# Designing a helical minibinder for ribosome hibernation promoting factor

The binder covers a mostly helical surface of ribosome hibernation promoting factor from Piscirickettsia. Small polar side chains lie at one end, with aromatic rings, lysines and a loop aspartate farther along. All structures and binding changes described here come from a prediction model, and none was measured in the lab.

Target sequence: MQVTVTGHHIPLSHSLRNFTKQKLGKLSQHSEEILHADVVLTHQSGRNKAEVKVAIPGHNLVSHANGRDMYHILSLAISKVTKQLVKVKEKRTTRRTQAHTITTEDSEQS

Starting binder, 90 residues: SRRRRLRRFRRRFRRFLRRRLPGNPEAQDAAADILSMMSFADRANDDDFEDLLEALNGSLEEKRDFFREYVGDDAFDELLRRFRRILRSA

Binder helix 2 runs from the target's S13 and S15 toward its D69 and Y71. Helix 3 follows the target's H14, N18, F19, Q22, K23 and K26. Each round mutates the working design, the best binder so far, and is compared with it.

## Helices 2 and 3 along the target surface

Round 1 makes I34Q+R43H. Binder I34 only grazes target S15, while R43 forms a salt bridge with target D69. Computed binding falls sharply, and the model cannot place the variant with confidence. Histidine is shorter than arginine and usually uncharged, so it may fail to hold D69, though glutamine at 34 could also be responsible.

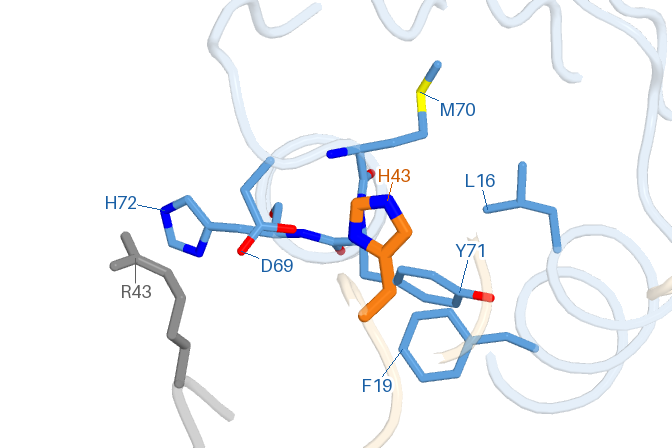
R43H laid onto the earlier design's pose near target D69, Y71 and H72, with the old side chain gray, the new one orange and target residues blue. In every panel, a dashed line is a polar contact in that particular model; the text follows the consensus of the predictions, so the two can differ.

Round 2 tries D51G+E62S on helix 3. D51 lies against target F19, hydrogen-bonds to Q22 and pairs with both K23 and K26; E62 hydrogen-bonds to target N18. The pair is predicted to weaken binding greatly, leaving no reliable pose. Glycine removes a charge and tends to destabilize helices, and serine has little reach, so either could contribute.

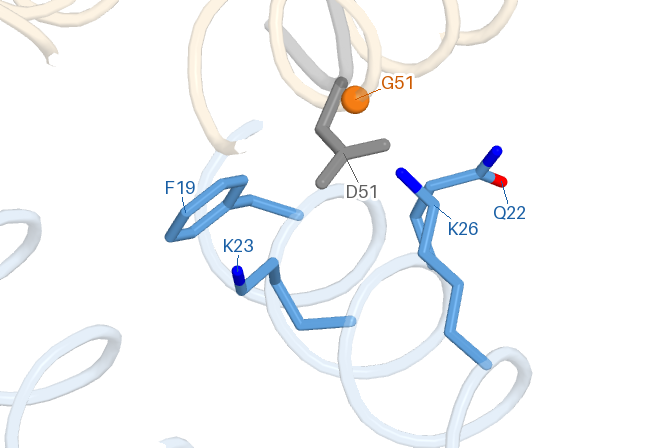
D51G beside target F19, Q22, K23 and K26.

In round 3, D48T+L52I changes an aspartate that pairs with target K23 and hydrogen-bonds to S75, along with a leucine that brushes target F19. The variant is inferior by the score. Both new residues rest on F19, and T48 hydrogen-bonds to K23 and S75, but the salt bridge is gone. The lost charge may explain this, as may two beta-branched residues, which suit helices poorly.

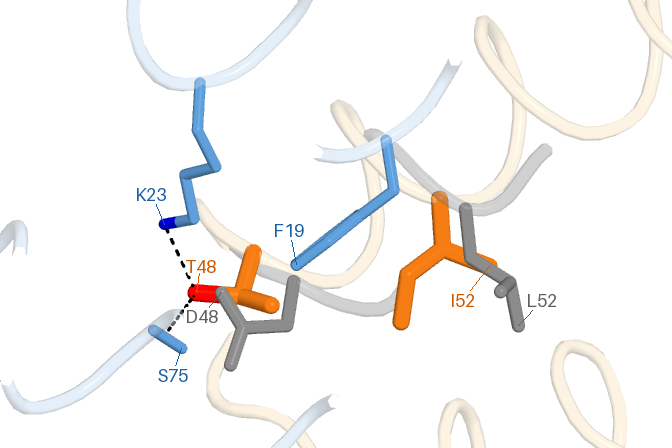
D48T+L52I with target F19, K23 and S75.

Round 4 brings I34L+L52M, at positions that make only glancing contact with target S15 and F19, respectively. Computed binding goes up, and both mutations enter the working design. L34 still just grazes S15, whereas M52 settles against F19; binder S59 loses its hydrogen bond to S15. Flexible methionine plausibly fits the ring better, although leucine's preference for helices may help too.

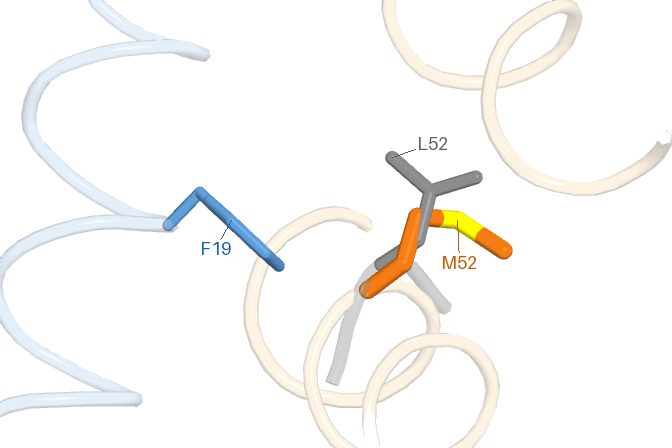
L52M next to target F19.

## The aromatic patch and the H14 end

Round 5 tests F40N, replacing a ring that sits among target F19, Y71 and H72. The mutation is predicted to weaken binding. N40 touches only Y71, and binder M37 picks up contact with F19. Asparagine, strongly polar and a poor helix former, may be ill suited to this aromatic patch.

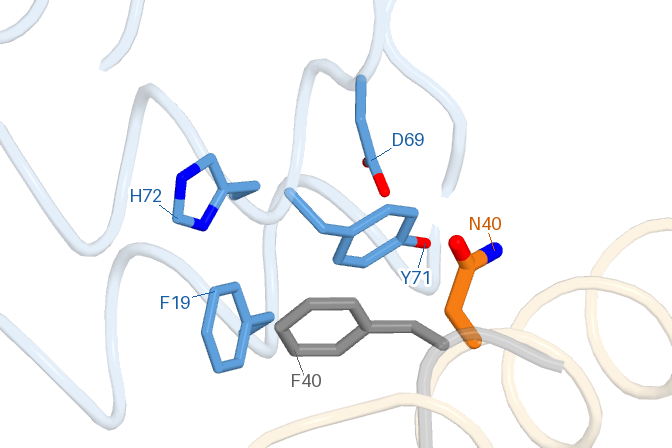
F40N among target F19, D69, Y71 and H72.

K63Y, in round 6, alters a lysine lying against target H14. It is superior by the score and is carried forward. Y63 has the same partner, so the gain may reflect the broader, more rigid surface that a ring offers histidine.

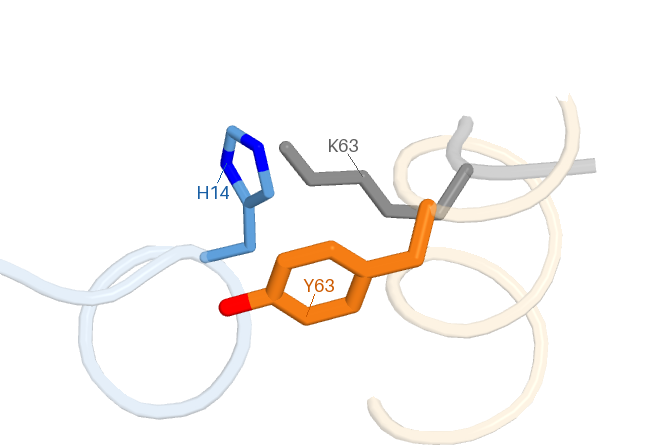
K63Y beside target H14.

Round 7 combines F40L+R43P, changing the contact with target F19, Y71 and H72 as well as the salt bridge to D69. Computed binding drops steeply. L40 retains only Y71, P43 has no stable partner, and binder E62 stops packing on target H14. Proline probably distorts helix 2 besides removing the charge, but its effect cannot be separated from leucine's.

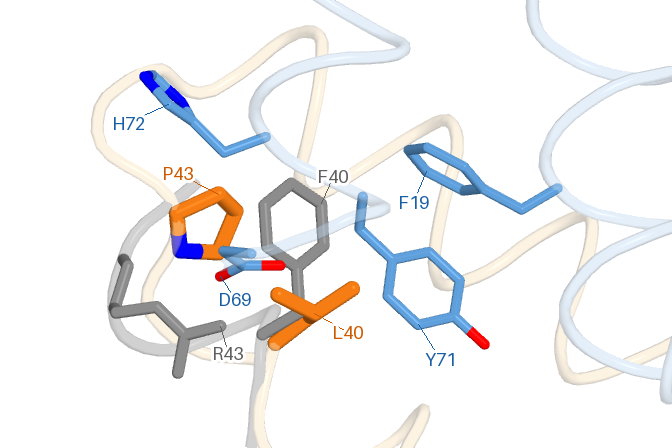
F40L+R43P facing target F19, D69, Y71 and H72.

## Around the target's N18, S15 and D69

Round 8 makes E62Q, where the glutamate lies on target H14 and hydrogen-bonds to both H14 and N18. Predicted binding is essentially unchanged, and the working design keeps E62. Glutamine preserves the H14 packing and the N18 bond, while the H14 bond and binder M52's contact with F19 disappear. Negative charge seems dispensable here.

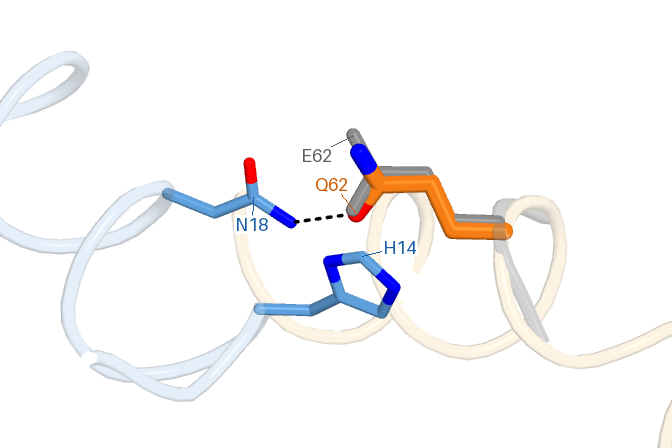
E62Q with target H14 and N18.

Round 9 introduces M37F at a methionine now resting on target S15. The result is inferior by the score. F37 reaches S15, F19 and Y71, but binder F40 gives up F19 and gains contact with D69. The added ring may crowd its neighbor, a reminder that touching more of the target need not improve the fit.

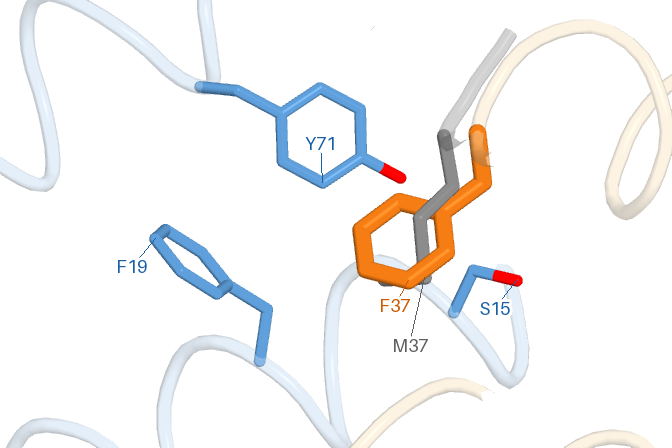
M37F near target S15, F19 and Y71.

In round 10, R43Q alone changes the partner of target D69. Computed binding goes down. Q43 finds no lasting contact, and target F19 trades binder F40 for M37. This single mutation suggests that a long, positive side chain matters at 43, consistent with the variants containing histidine or proline.

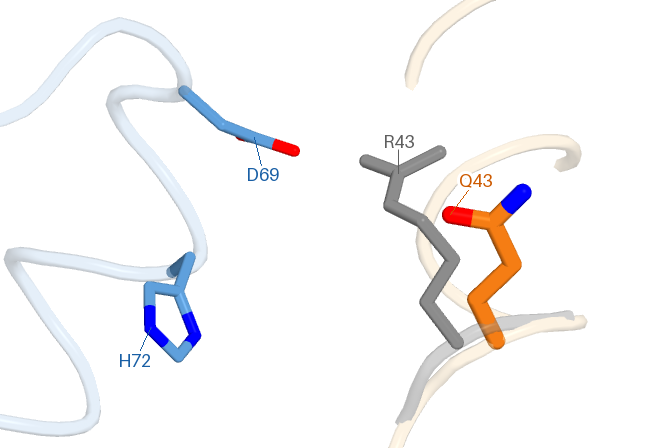
R43Q near target D69 and H72.

Round 11 applies E62T to the glutamate that hydrogen-bonds to target H14 and N18. A large weakening of binding is predicted. T62 still leans on H14 but makes neither bond. Since glutamine is tolerated, the likely requirement is a polar side chain long enough to reach N18.

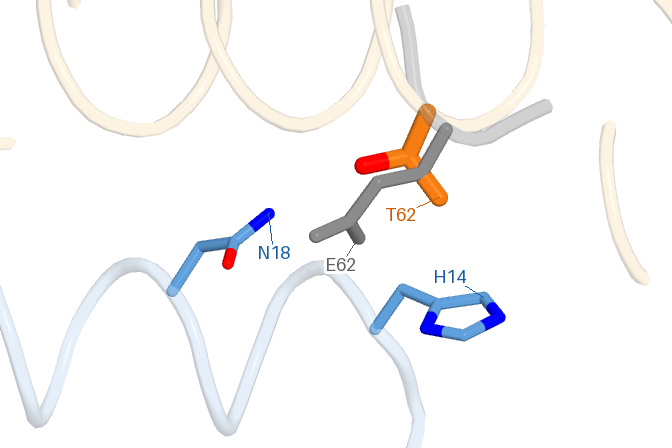
E62T beside target H14 and N18.

Round 12 pairs D33N+F40L. D33 hydrogen-bonds to target S13 and S15, including the S15 backbone, and F40 contacts target F19, Y71 and H72. The variant is far inferior by the score, with no dependable placement. A carboxylate suits the exposed backbone NH groups at the start of a target helix, and asparagine may serve them less well. Neither mutation is tested alone, however.

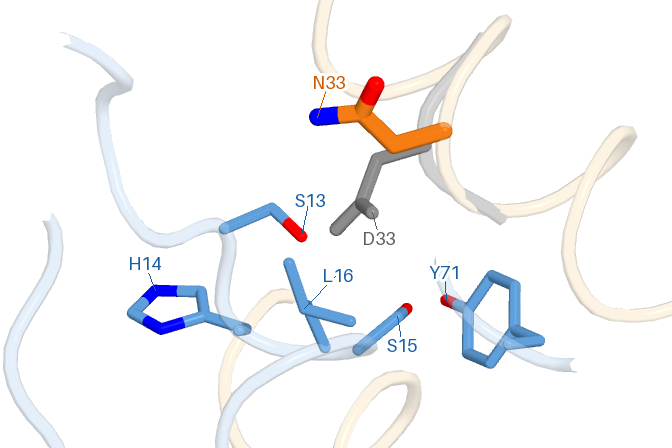
D33N laid onto the earlier design's pose near target S13, H14, S15 and L16.

## The polar rim and the middle of helix 2

Round 13 makes E62Q+V71A. E62 bonds to target H14 and N18, while binder V71 has no persistent target contact. Together they are predicted to strengthen binding, and both join the working design. Q62 keeps the H14 packing and N18 bond, A71 remains without a partner, and binder D33 loses its packing on S13. Because E62Q alone was neutral, V71A appears to make the difference, at least alongside Q62. The contacts do not explain it, though alanine may stabilize helix 3.

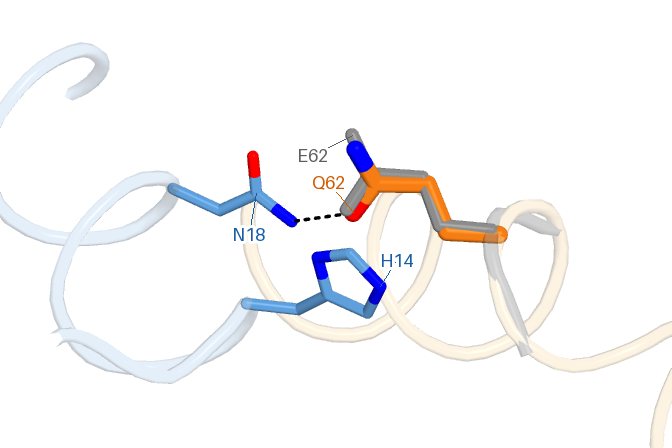
E62Q facing target H14 and N18.

Round 14 tests F40T at the ring contacting target F19, Y71 and H72. Computed binding holds about level, and F40 stays. T40 touches only Y71, while binder M37 extends to F19 and Y71 and D33 regains its S13 packing. A ring at 40 is therefore not indispensable. M37 may compensate, but it also reached F19 with asparagine at 40, so threonine's methyl group or the altered background may matter.

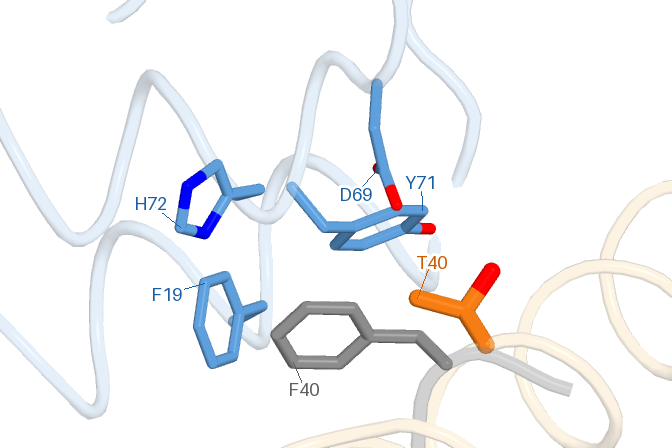
F40T among target F19, D69, Y71 and H72.

D48R+S59D, in round 15, changes the partner of target K23 and S75 and a serine that hydrogen-bonds to target N18. Computed binding plunges, and the pose becomes uncertain. Arginine would bring positive charge up to K23, making repulsion a plausible cause, although D59 may contribute.

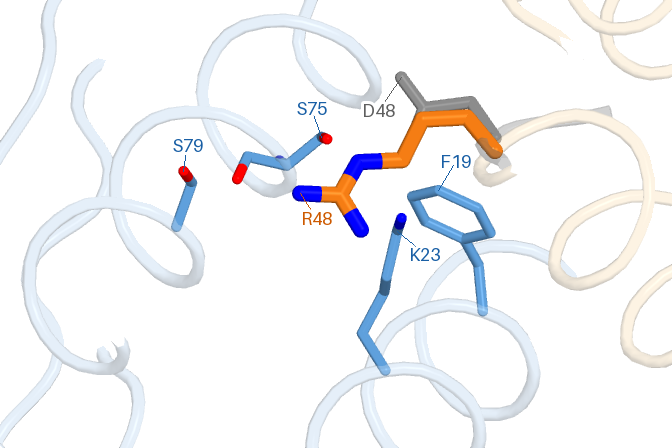
D48R laid onto the earlier design's pose near target F19, K23, S75 and S79.

Round 16 makes D51Q, where the aspartate hydrogen-bonds to target Q22 and forms salt bridges with K23 and K26. Binding is predicted to weaken. Q51 still lies against both lysines and hydrogen-bonds to K23, and binder S59 gains a bond to S15, but the salt bridges and Q22 bond vanish. A neutral amide apparently cannot replace the charge.

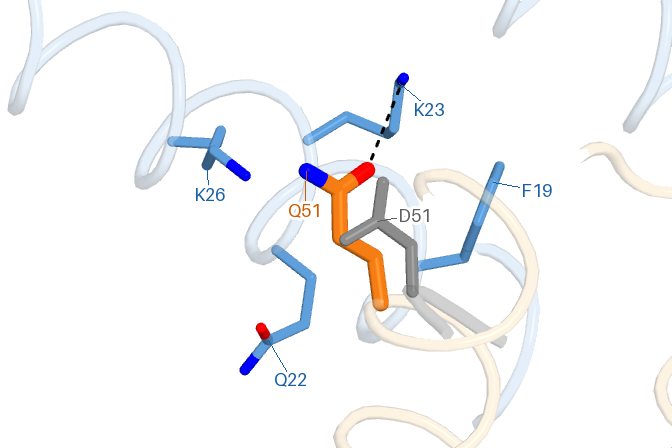
D51Q with target F19, Q22, K23 and K26.

Round 17 tries D33E+D51Q. D33 hydrogen-bonds to target S13, S15 and the backbone of H14 and S15, while D51 engages Q22, K23 and K26. By the score, this variant is much inferior. E33 keeps the backbone and S15 bonds but loses the one to S13, and Q51 again forms no salt bridge. The drop exceeds that of D51Q alone, suggesting that glutamate is too long for this site despite having the same charge.

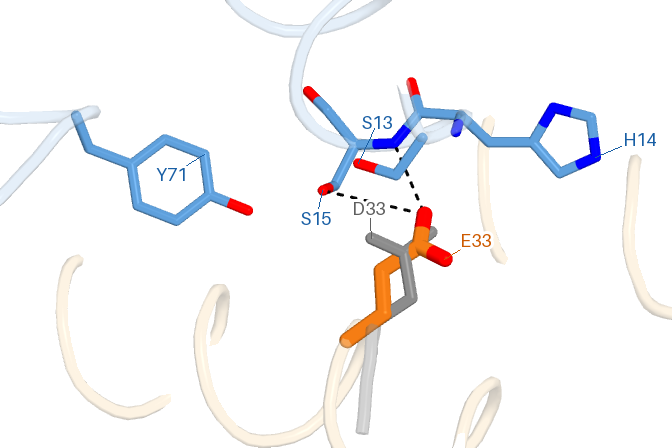
D33E beside target S13, H14, S15 and Y71.

Round 18 makes M37G, at the methionine resting on target S15. Computed binding rises, and the mutation is kept. G37 merely skims target Y71, yet binder D33 packs on S13, the A55 backbone hydrogen-bonds to N18, and S59 bonds to the S15 backbone. Removing bulk may let the helices seat more closely, which would also fit the poorer result with phenylalanine.

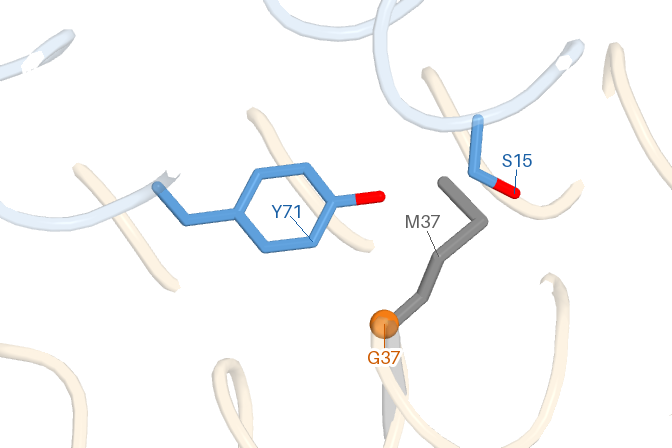
M37G near target S15 and Y71.

## The whole interface

The best design overall carries I34L+M37G+L52M+E62Q+K63Y+V71A. It is far superior to the start by the score, and its predicted interface is confident.

Final sequence: SRRRRLRRFRRRFRRFLRRRLPGNPEAQDAAADLLSGMSFADRANDDDFEDMLEALNGSLEQYRDFFREYAGDDAFDELLRRFRRILRSA

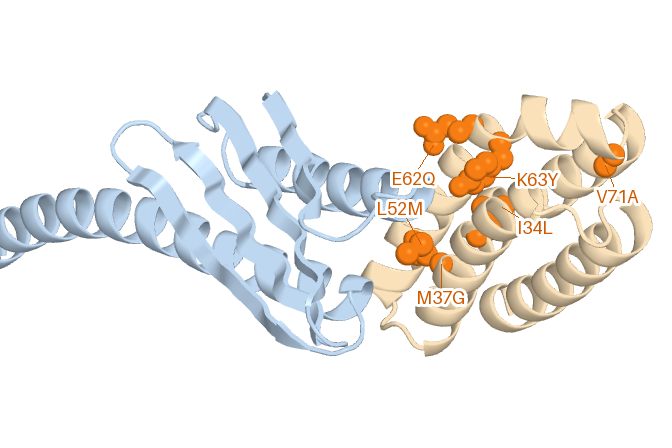
The final complex, with the target pale blue, the binder pale orange and side chains that differ from the start shown as orange spheres.

The predictions favor complementary charges: binder R43 opposite target D69, and D51 opposite K23 and K26. D48 beside K23 and S75 also looks valuable, though it was changed only in pairs. At the other end, they favor a short carboxylate at 33 for target S13 and S15, a long polar side chain at 62 for N18, and tyrosine at 63 against H14.

In the middle, binder M52 and F40 cover the target's aromatic patch around F19 and Y71, with threonine tolerated at 40. Glycine is favored at 37, and alanine at binder position 71, away from the interface. The predictions argue against neutralizing or reversing the salt-bridging charges, lengthening 33, shortening 62, placing asparagine at 40 or crowding 37 with a ring.